Interviewer: The target is a thioesterase domain-containing protein: MTDTHGPDRTTDPTAPAPAATGGPDAPRHAYEAMGLRTAGTLIERMGIELDEVGADRVTARMPVAGNTQPAGLLHGGASVVLAETLGSIAAQLHGGPGRAAVGIEVNATHHRGVRDGWVHGEAVAVHRGRTTASYEIVVSDDEGRRVCTARLTCMILSLD

The starting nanobody, numbered sequentially along its chain, is: QVQLVETGGGLVQPGGSLRLSCTASGFTSKYYLDNWVRQAPGKGLEWLSGILEVGGLTYYVDSVKGRFTISRDNAKNTLYLQMNSLQPDDTAVYFCARSYFLFAPRIENYLYWGQGTQVTVSS

In silico complex, binder last:
């Protein structure tokens, strides 16, 4: 396969200097608005990119390349990291400034293997309380097929 | 050069209402939390409310919920605070400020401030 016209997201000569988190107007700015540093973190290492950040819904994507297990499929644990990331962001947005969301339980069921491309996660609230919040996260492949179903529960703690 | 400019302060009787405005210019990012903060005479700074431009999420300190409403007009790049049922202890200089989300209640971490607008509630 020769793809001399497609961009390589890690080696594109016209891209800004490579940062794990993407370009100037990319989802990385949502992390910056939250005051979160992704450099040197698992988010950076795994290439997780936020797509949508909203009141009821948080979405992101993650490449399969670099996140595979020895048989060449997306590592099931990589789907769990994506789910934890999305649910934690959603819980943090729910908790608001001056509070911290801390994950206390995550579970996942893996439905489908993925060999290449991207996976896409979506976190939707199951429960938004004063002291706890729970989210369902569905991870899908590029064709919209369900890859993983997860749930994250967070405690909401005051920082003062 | 970035700038935040507040307007809309003034003298009002108890039970009255005011709407504060804060116009932002020169900013290129839309990922800040926009905040209202006040300082009563002889007191420290008090965070009141914030709005996250992306997603439109709003946040309030408990003491102003139901009385104050934060909003934005994104086309005018203007932040508002509608203040209803004002009482003498709402008397303060009101500031708009921009921050990162996680650090908003920690006022030492605010990135940009307006000059403030005086609100006086007296009978």
């Amino acid at each position: 396969m020769t793809d001399t016209h497609g961009p390589d997201r890690t080696t594109d000569p016209t891209a800004p200097a490579p940062a794990a988190t993407g370009g100037p107007d990319a989802p990385r700015h949502a992390y910056e608005a939250m005051g979160l540093r992704t450099a040197g973190t698992l988010i950076e290492r795994m290439g997780i990119e936020l797509d949508e950040v909203g009141a009821d819904r948080v979405t992101a994507r993650m490449p399969v390349a670099g996140n595979t297990q020895p048989a060449g499929l997306l590592h099931g644990g990589a789907s769990v990291v994506l789910a934890e990331t999305l649910g934690s962001i959603a819980a943090q947005l729910h908790g608001g400034p001056g509070r911290a969301a801390v994950g206390i339980e995550v579970n996942a069921t893996h439905h489908r293997g993925v060999r290449d491309g991207w996976v896409h996660g979506e976190a939707v609230a199951v429960h938004r309380g004063r002291t706890t919040a729970s989210y369902e996260i569905v991870v899908s492949d590029d064709e919209g097929r369900r890859v993983c179903t997860a749930r994250l529960t967070c405690m909401i703690l005051s920082l003062d | 050069q970035v700038q935040l400019v507040e307007t809309g302060g003034g003298l009002v009787q108890p039970g009255g209402s005011l709407r504060l405005s804060c116009t932002a210019s020169g900013f290129t990012s839309k990922y800040y939390l926009d905040n209202w903060v006040r300082q009563a005479p002889g007191k420290g700074l008090e965070w009141l409310s914030g709005i996250l431009e992306v997603g439109g999420l709003t946040y309030y300190v408990d003491s102003v919920k139901g009385r104050f409403t934060i909003s934005r007009d994104n086309a005018k790049n203007t932040l508002y605070l509608q203040m209803n049922s004002l009482q003498p202890d709402d008397t303060a200089v009101y500031f708009c400020a921009r921050s990162y989300f996680l650090f908003a209640p920690r006022i030492e971490n605010y990135l940009y401030w307006g000059q403030g607008t005086q609100v006086t509630v007296s009978s």

All structures and binding effects here are predictions, with no binder made or measured.

What happens with L to V at position 102 and P to W at position 105, both in CDR3?

Designer: Predicted binding is weaker, so the start remains the running best. Binder L102 forms a backbone hydrogen bond with target M34 and nestles against M34, L36 and Q92, while binder P105 rests on target P97 and G98. The mutant has no reliable pose, so I can't tell whether valine's shorter reach or tryptophan's bulk is responsible.

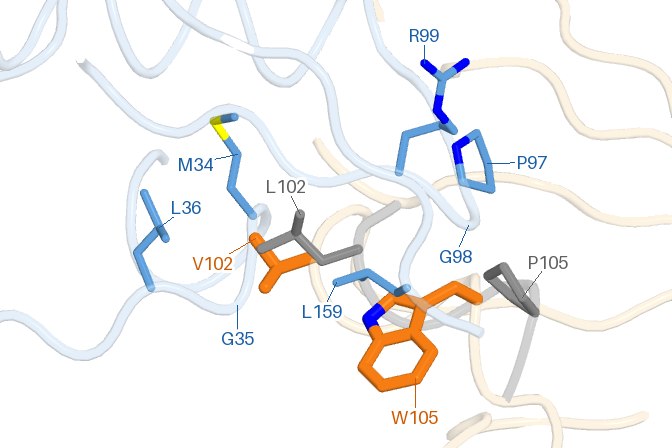
L to V at position 102 and P to W at position 105 are shown near target M34, L36 and P97, with old side chains gray, new ones orange and target residues blue. Here and below, any dashes link polar atoms that lie close in one sampled model; the text follows the consensus of the predictions, so the two can differ.

Interviewer: And Y to D at position 31 in CDR1, with Y to H at position 100 in CDR3?

Designer: This mutant is predicted to bind far worse than the start. Binder Y31 covers target H29, A30 and A33 on a helix, and binder Y100 covers target E32, A33 and G35. Smaller, more polar replacements probably cover that surface poorly, though their placement is uncertain.

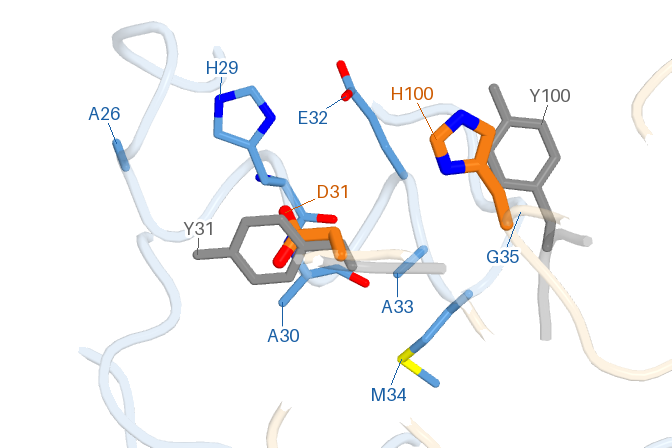
Y to D at position 31 and Y to H at position 100 are overlaid on the earlier pose beside target H29, E32 and A33.

Interviewer: What about L to I at position 33 in CDR1 and Y to L at position 59 in CDR2?

Designer: It is far inferior to the start by the score. Both original residues touch target P97, and binder Y59 also meets target G96 and hydrogen-bonds to the L93 backbone. Leucine lacks tyrosine's ring and hydroxyl, a plausible cost, but no dependable pose emerges and either mutation could matter.

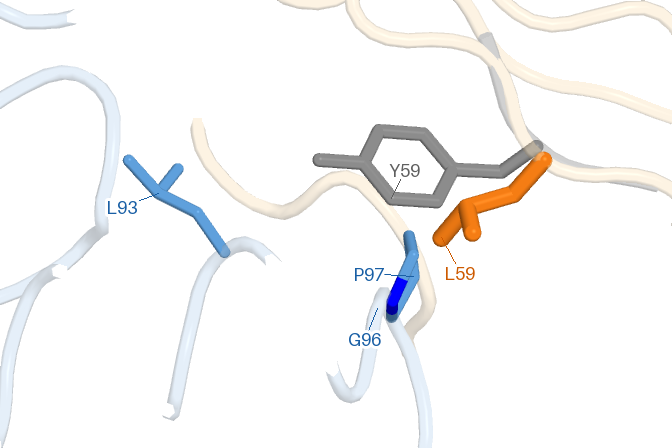
Y to L at position 59 is overlaid on the earlier pose beside target L93, G96 and P97.

Interviewer: How about E to G at position 53 in CDR2 and I to P at position 107 in CDR3?

Designer: Predicted binding is much stronger, and this becomes the running best. Neither position holds a steady target contact before or after. The binder shifts, its S29 gaining a hydrogen bond to the target's P24 backbone and its K30 a backbone hydrogen bond to target D25, while its Y31 leaves target A33. Glycine may make room and proline may stiffen its loop, but direct contacts don't explain the gain.

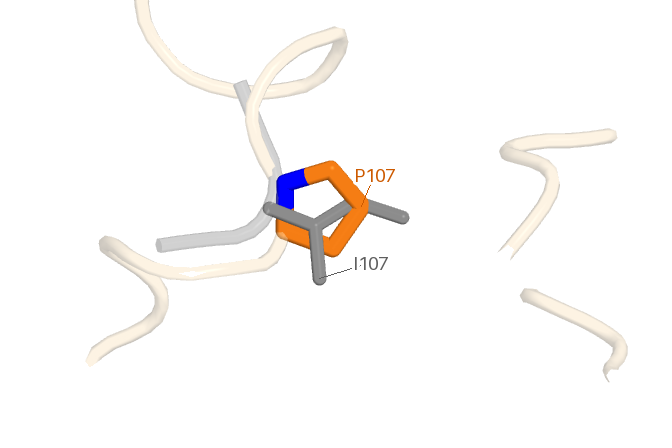
I to P at position 107 is shown with the old binder overlaid on the new pose and no target residue near enough to draw.

Interviewer: From there, what about G to E at position 53 with L to S at position 57 in CDR2?

Designer: The mutant is predicted to bind much more weakly. Binder L57 leans on target A55, whereas serine only grazes G54 and A55. The restored glutamate has no steady contact, and the new hydrogen bonds from binder S29 and K30 disappear. Lost packing and a changed loop shape could both contribute.

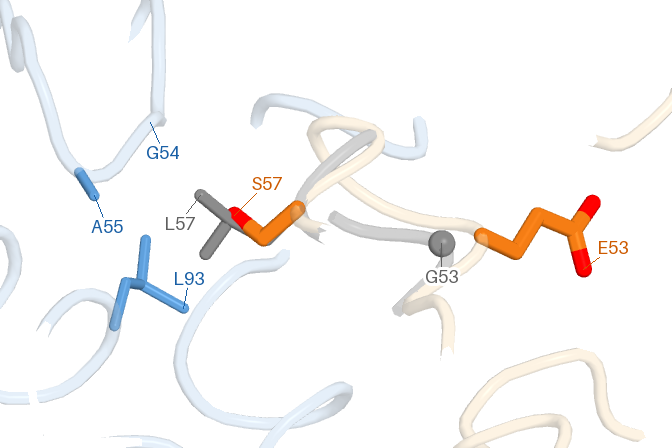
L to S at position 57 and G to E at position 53 appear with target G54, A55 and L93, the old binder overlaid on the new pose.

Interviewer: What comes of Y to W at position 31 and F to V at position 101 in CDR3?

Designer: Predicted binding is far weaker than the running best's. Tryptophan reaches more of the target, adding H29 and A33. However, binder F101 lies against target M34, L93, G96 and P97 and shares a backbone hydrogen bond with A33, while valine merely brushes A33 and G35. Vacating that largely nonpolar site probably outweighs the added contacts.

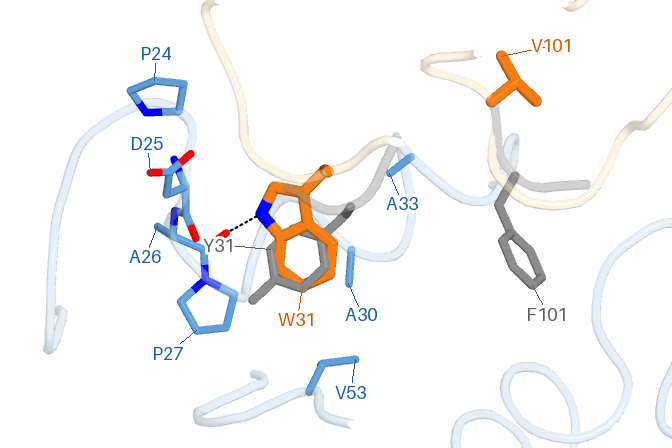
Y to W at position 31 and F to V at position 101 are shown with target D25, P27, A30 and A33.

Interviewer: And K to E at position 30 in CDR1, with Y to K at position 59?

Designer: That pair is predicted to bind far worse, with no trustworthy pose. Binder K30 sits against target D25, which could repel a glutamate. At position 59, a flexible, charged lysine seems a poor substitute for a ring lying on target G96 and P97.

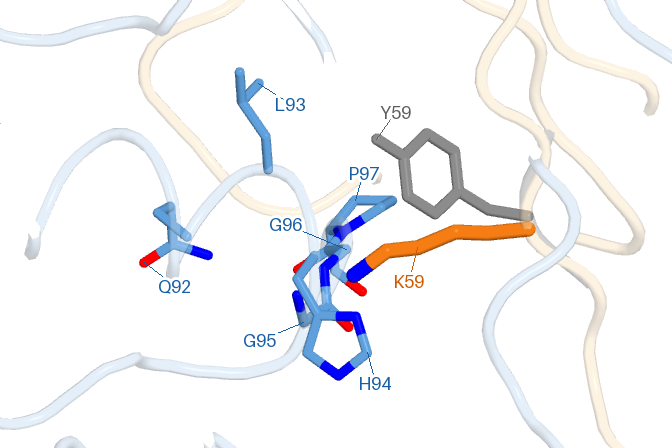
Y to K at position 59 is overlaid on the earlier pose near target L93, G96 and P97.

Interviewer: How does G to N at position 53 fare with L to Y at position 102?

Designer: By the score, it is inferior to the running best. Tyrosine still touches target M34 and Q92 and reaches L159, but loses L36 and the backbone bond to M34, suggesting a poorer fit. Asparagine has no steady contact, yet may contribute to the shift that separates binder K30 from target D25.

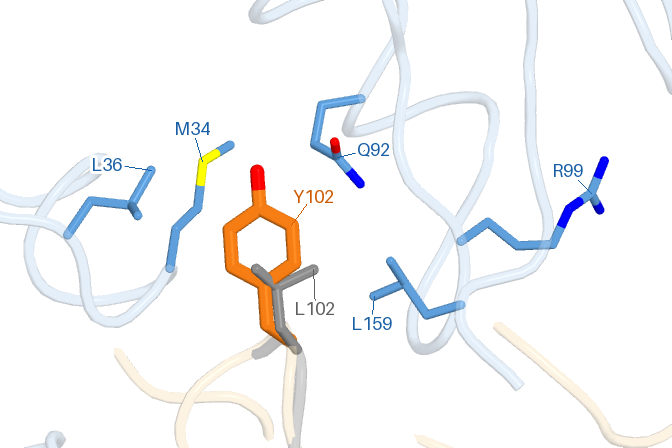
L to Y at position 102 appears among target M34, L36, Q92 and L159, the old binder overlaid on the new pose.

Interviewer: What about L to V at position 57 and F to Y at position 101?

Designer: Predicted binding is much weaker. Valine keeps the contact with target A55, but tyrosine leaves phenylalanine's site and only skims target A33 and G35. I infer that the site has trouble accommodating an extra hydroxyl, although that mutation isn't isolated.

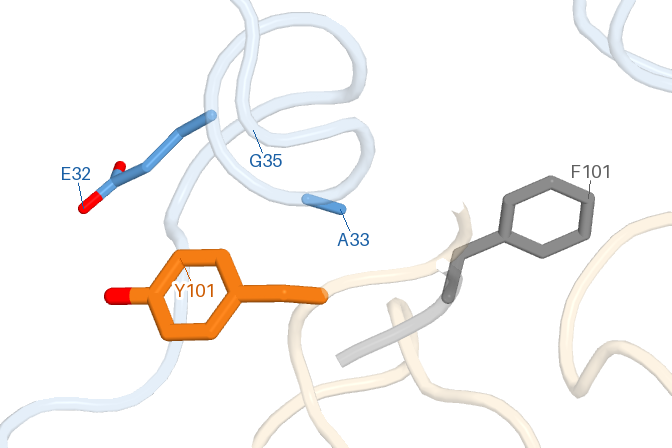
F to Y at position 101 appears near target E32, A33 and G35, the old binder overlaid on the new pose.

Interviewer: And Y to D at position 31, now with Y to W at position 100?

Designer: It is predicted to bind far worse, in a different pose. In the running best, Y31 hydrogen-bonds to the target's D25 backbone and touches P27, A30 and V53. Aspartate instead bonds to target H29 and sits near E32, whose like charge may repel it. Tryptophan retains target E32 but loses A33 and G35.

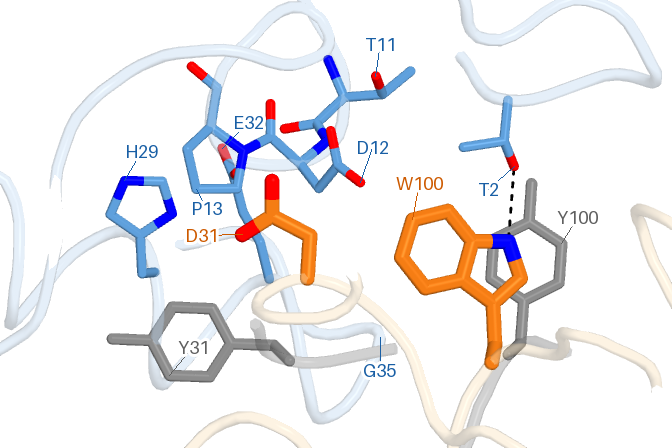
Y to D at position 31 and Y to W at position 100 appear near target H29 and E32, the old binder overlaid on the new pose.

Interviewer: What do L to Q at position 57 and L to H at position 102 give?

Designer: A mutant far inferior by the score. Glutamine still meets target A55, but histidine makes only glancing contact with M34, G35 and G98, without leucine's backbone bond. A polar ring probably suits the greasy target pair M34 and L36 less well.

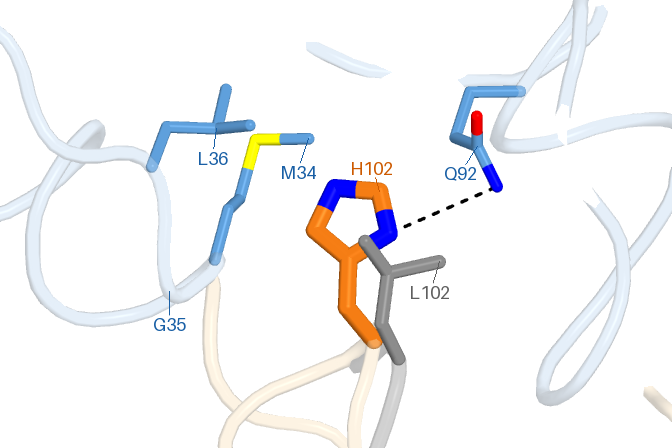
L to H at position 102 appears beside target M34, L36 and Q92, the old binder overlaid on the new pose.

Interviewer: How about S to M at position 29 in CDR1 and L to S at position 102?

Designer: This one is predicted to bind much more weakly. Methionine gives up the hydrogen bond to target P24, and the small serine at 102 hardly reaches target M34. The shifted binder gains contacts, including a backbone bond from its F103 to target G98, but these apparently don't compensate.

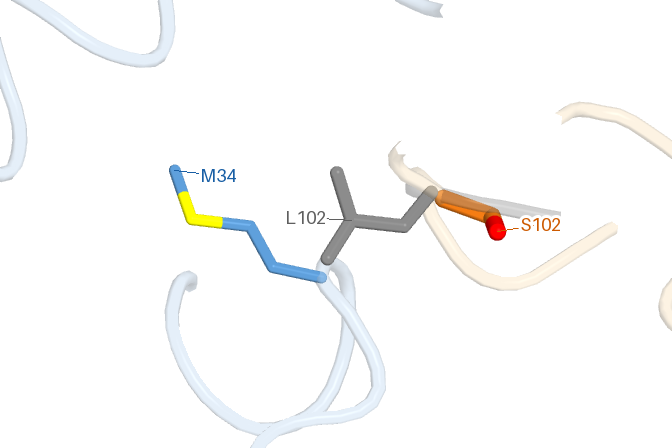
L to S at position 102 appears beside target M34, the old binder overlaid on the new pose.

Interviewer: What happens with L to P at position 57 and Y to F at position 59?

Designer: Predicted binding is far weaker. Phenylalanine stays on target G96 and P97 but has no hydroxyl to bond to the L93 backbone. Proline still touches target A55, though it may distort CDR2. Binder Y31 also loses its bond to target D25, while binder Y100 gains one to target E32.

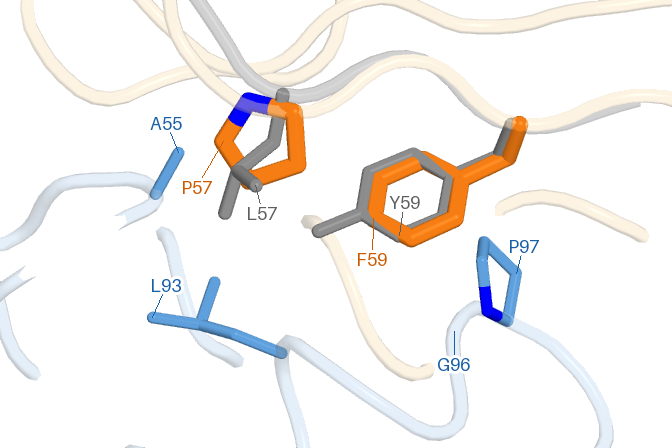
Y to F at position 59 and L to P at position 57 appear with target A55, L93 and P97, the old binder overlaid on the new pose.

Interviewer: And L to M at position 33 with P to L at position 105?

Designer: The mutant is predicted to bind more tightly and becomes the running best. The partners are unchanged: binder M33 meets target P97, and binder L105 meets target P97 and G98. These more flexible nonpolar side chains may fit that loop more snugly, but the contacts don't show why, or which mutation helps.

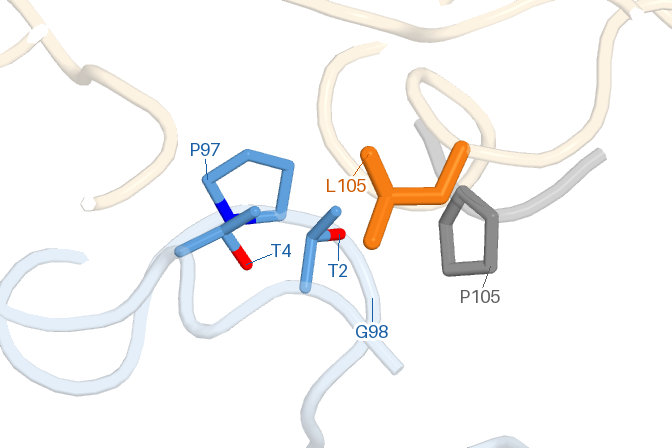
P to L at position 105 is shown beside target P97 and G98.

Interviewer: On that design, what about G to Q at position 56 in CDR2 and Y to F at position 59?

Designer: It is predicted to bind worse, so neither mutation is kept. Position 56 has no steady contact either way. The pose shifts, and phenylalanine again keeps target G96 and P97 while losing the bond to L93. The repetition suggests the hydroxyl matters, though another mutation accompanies it each time.

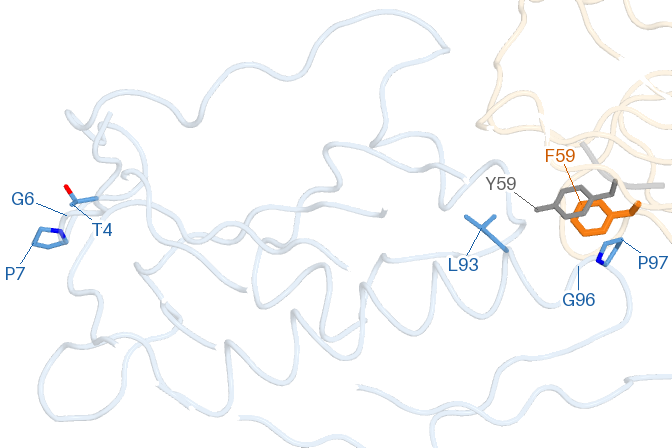
Y to F at position 59 is shown beside target L93, G96 and P97.

Interviewer: Which design is best overall?

Designer: The one carrying L to M at position 33, E to G at position 53, P to L at position 105 and I to P at position 107. It is far superior to the start by the score, with a confidently predicted interface: QVQLVETGGGLVQPGGSLRLSCTASGFTSKYYMDNWVRQAPGKGLEWLSGILGVGGLTYYVDSVKGRFTISRDNAKNTLYLQMNSLQPDDTAVYFCARSYFLFALRPENYLYWGQGTQVTVSS

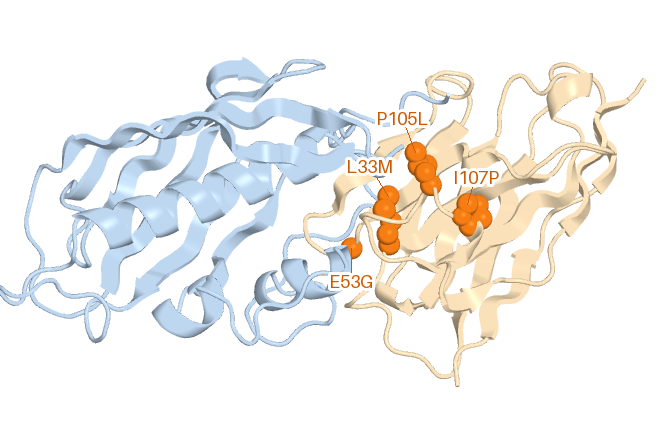
The final complex shows the target in pale blue and the binder in pale orange, with side chains that differ from the start as orange spheres.

Interviewer: What does this target want from a binder?

Designer: The predictions favor binder F101 and L102 at the core, making backbone bonds to target A33 and M34 and packing around M34, L36 and L93. They favor tyrosine at binder position 59, offering a ring to target P97 and a hydroxyl to the L93 backbone. Binder Y31 and Y100 flank the helix around target E32, binder L57 covers target A55, and nonpolar binder M33 and L105 meet target P97. In the final model, binder R72 and R106 also form salt bridges with target D25 and D160, respectively, though no mutant probes them.

Binder G53 and P107 are favored as a pair, perhaps for loop shape. With the caution that every mutation has a partner, the predictions disfavor smaller or more polar residues at binder positions 101 and 102, acidic ones at 30 and 31, and losing the hydroxyl at 59.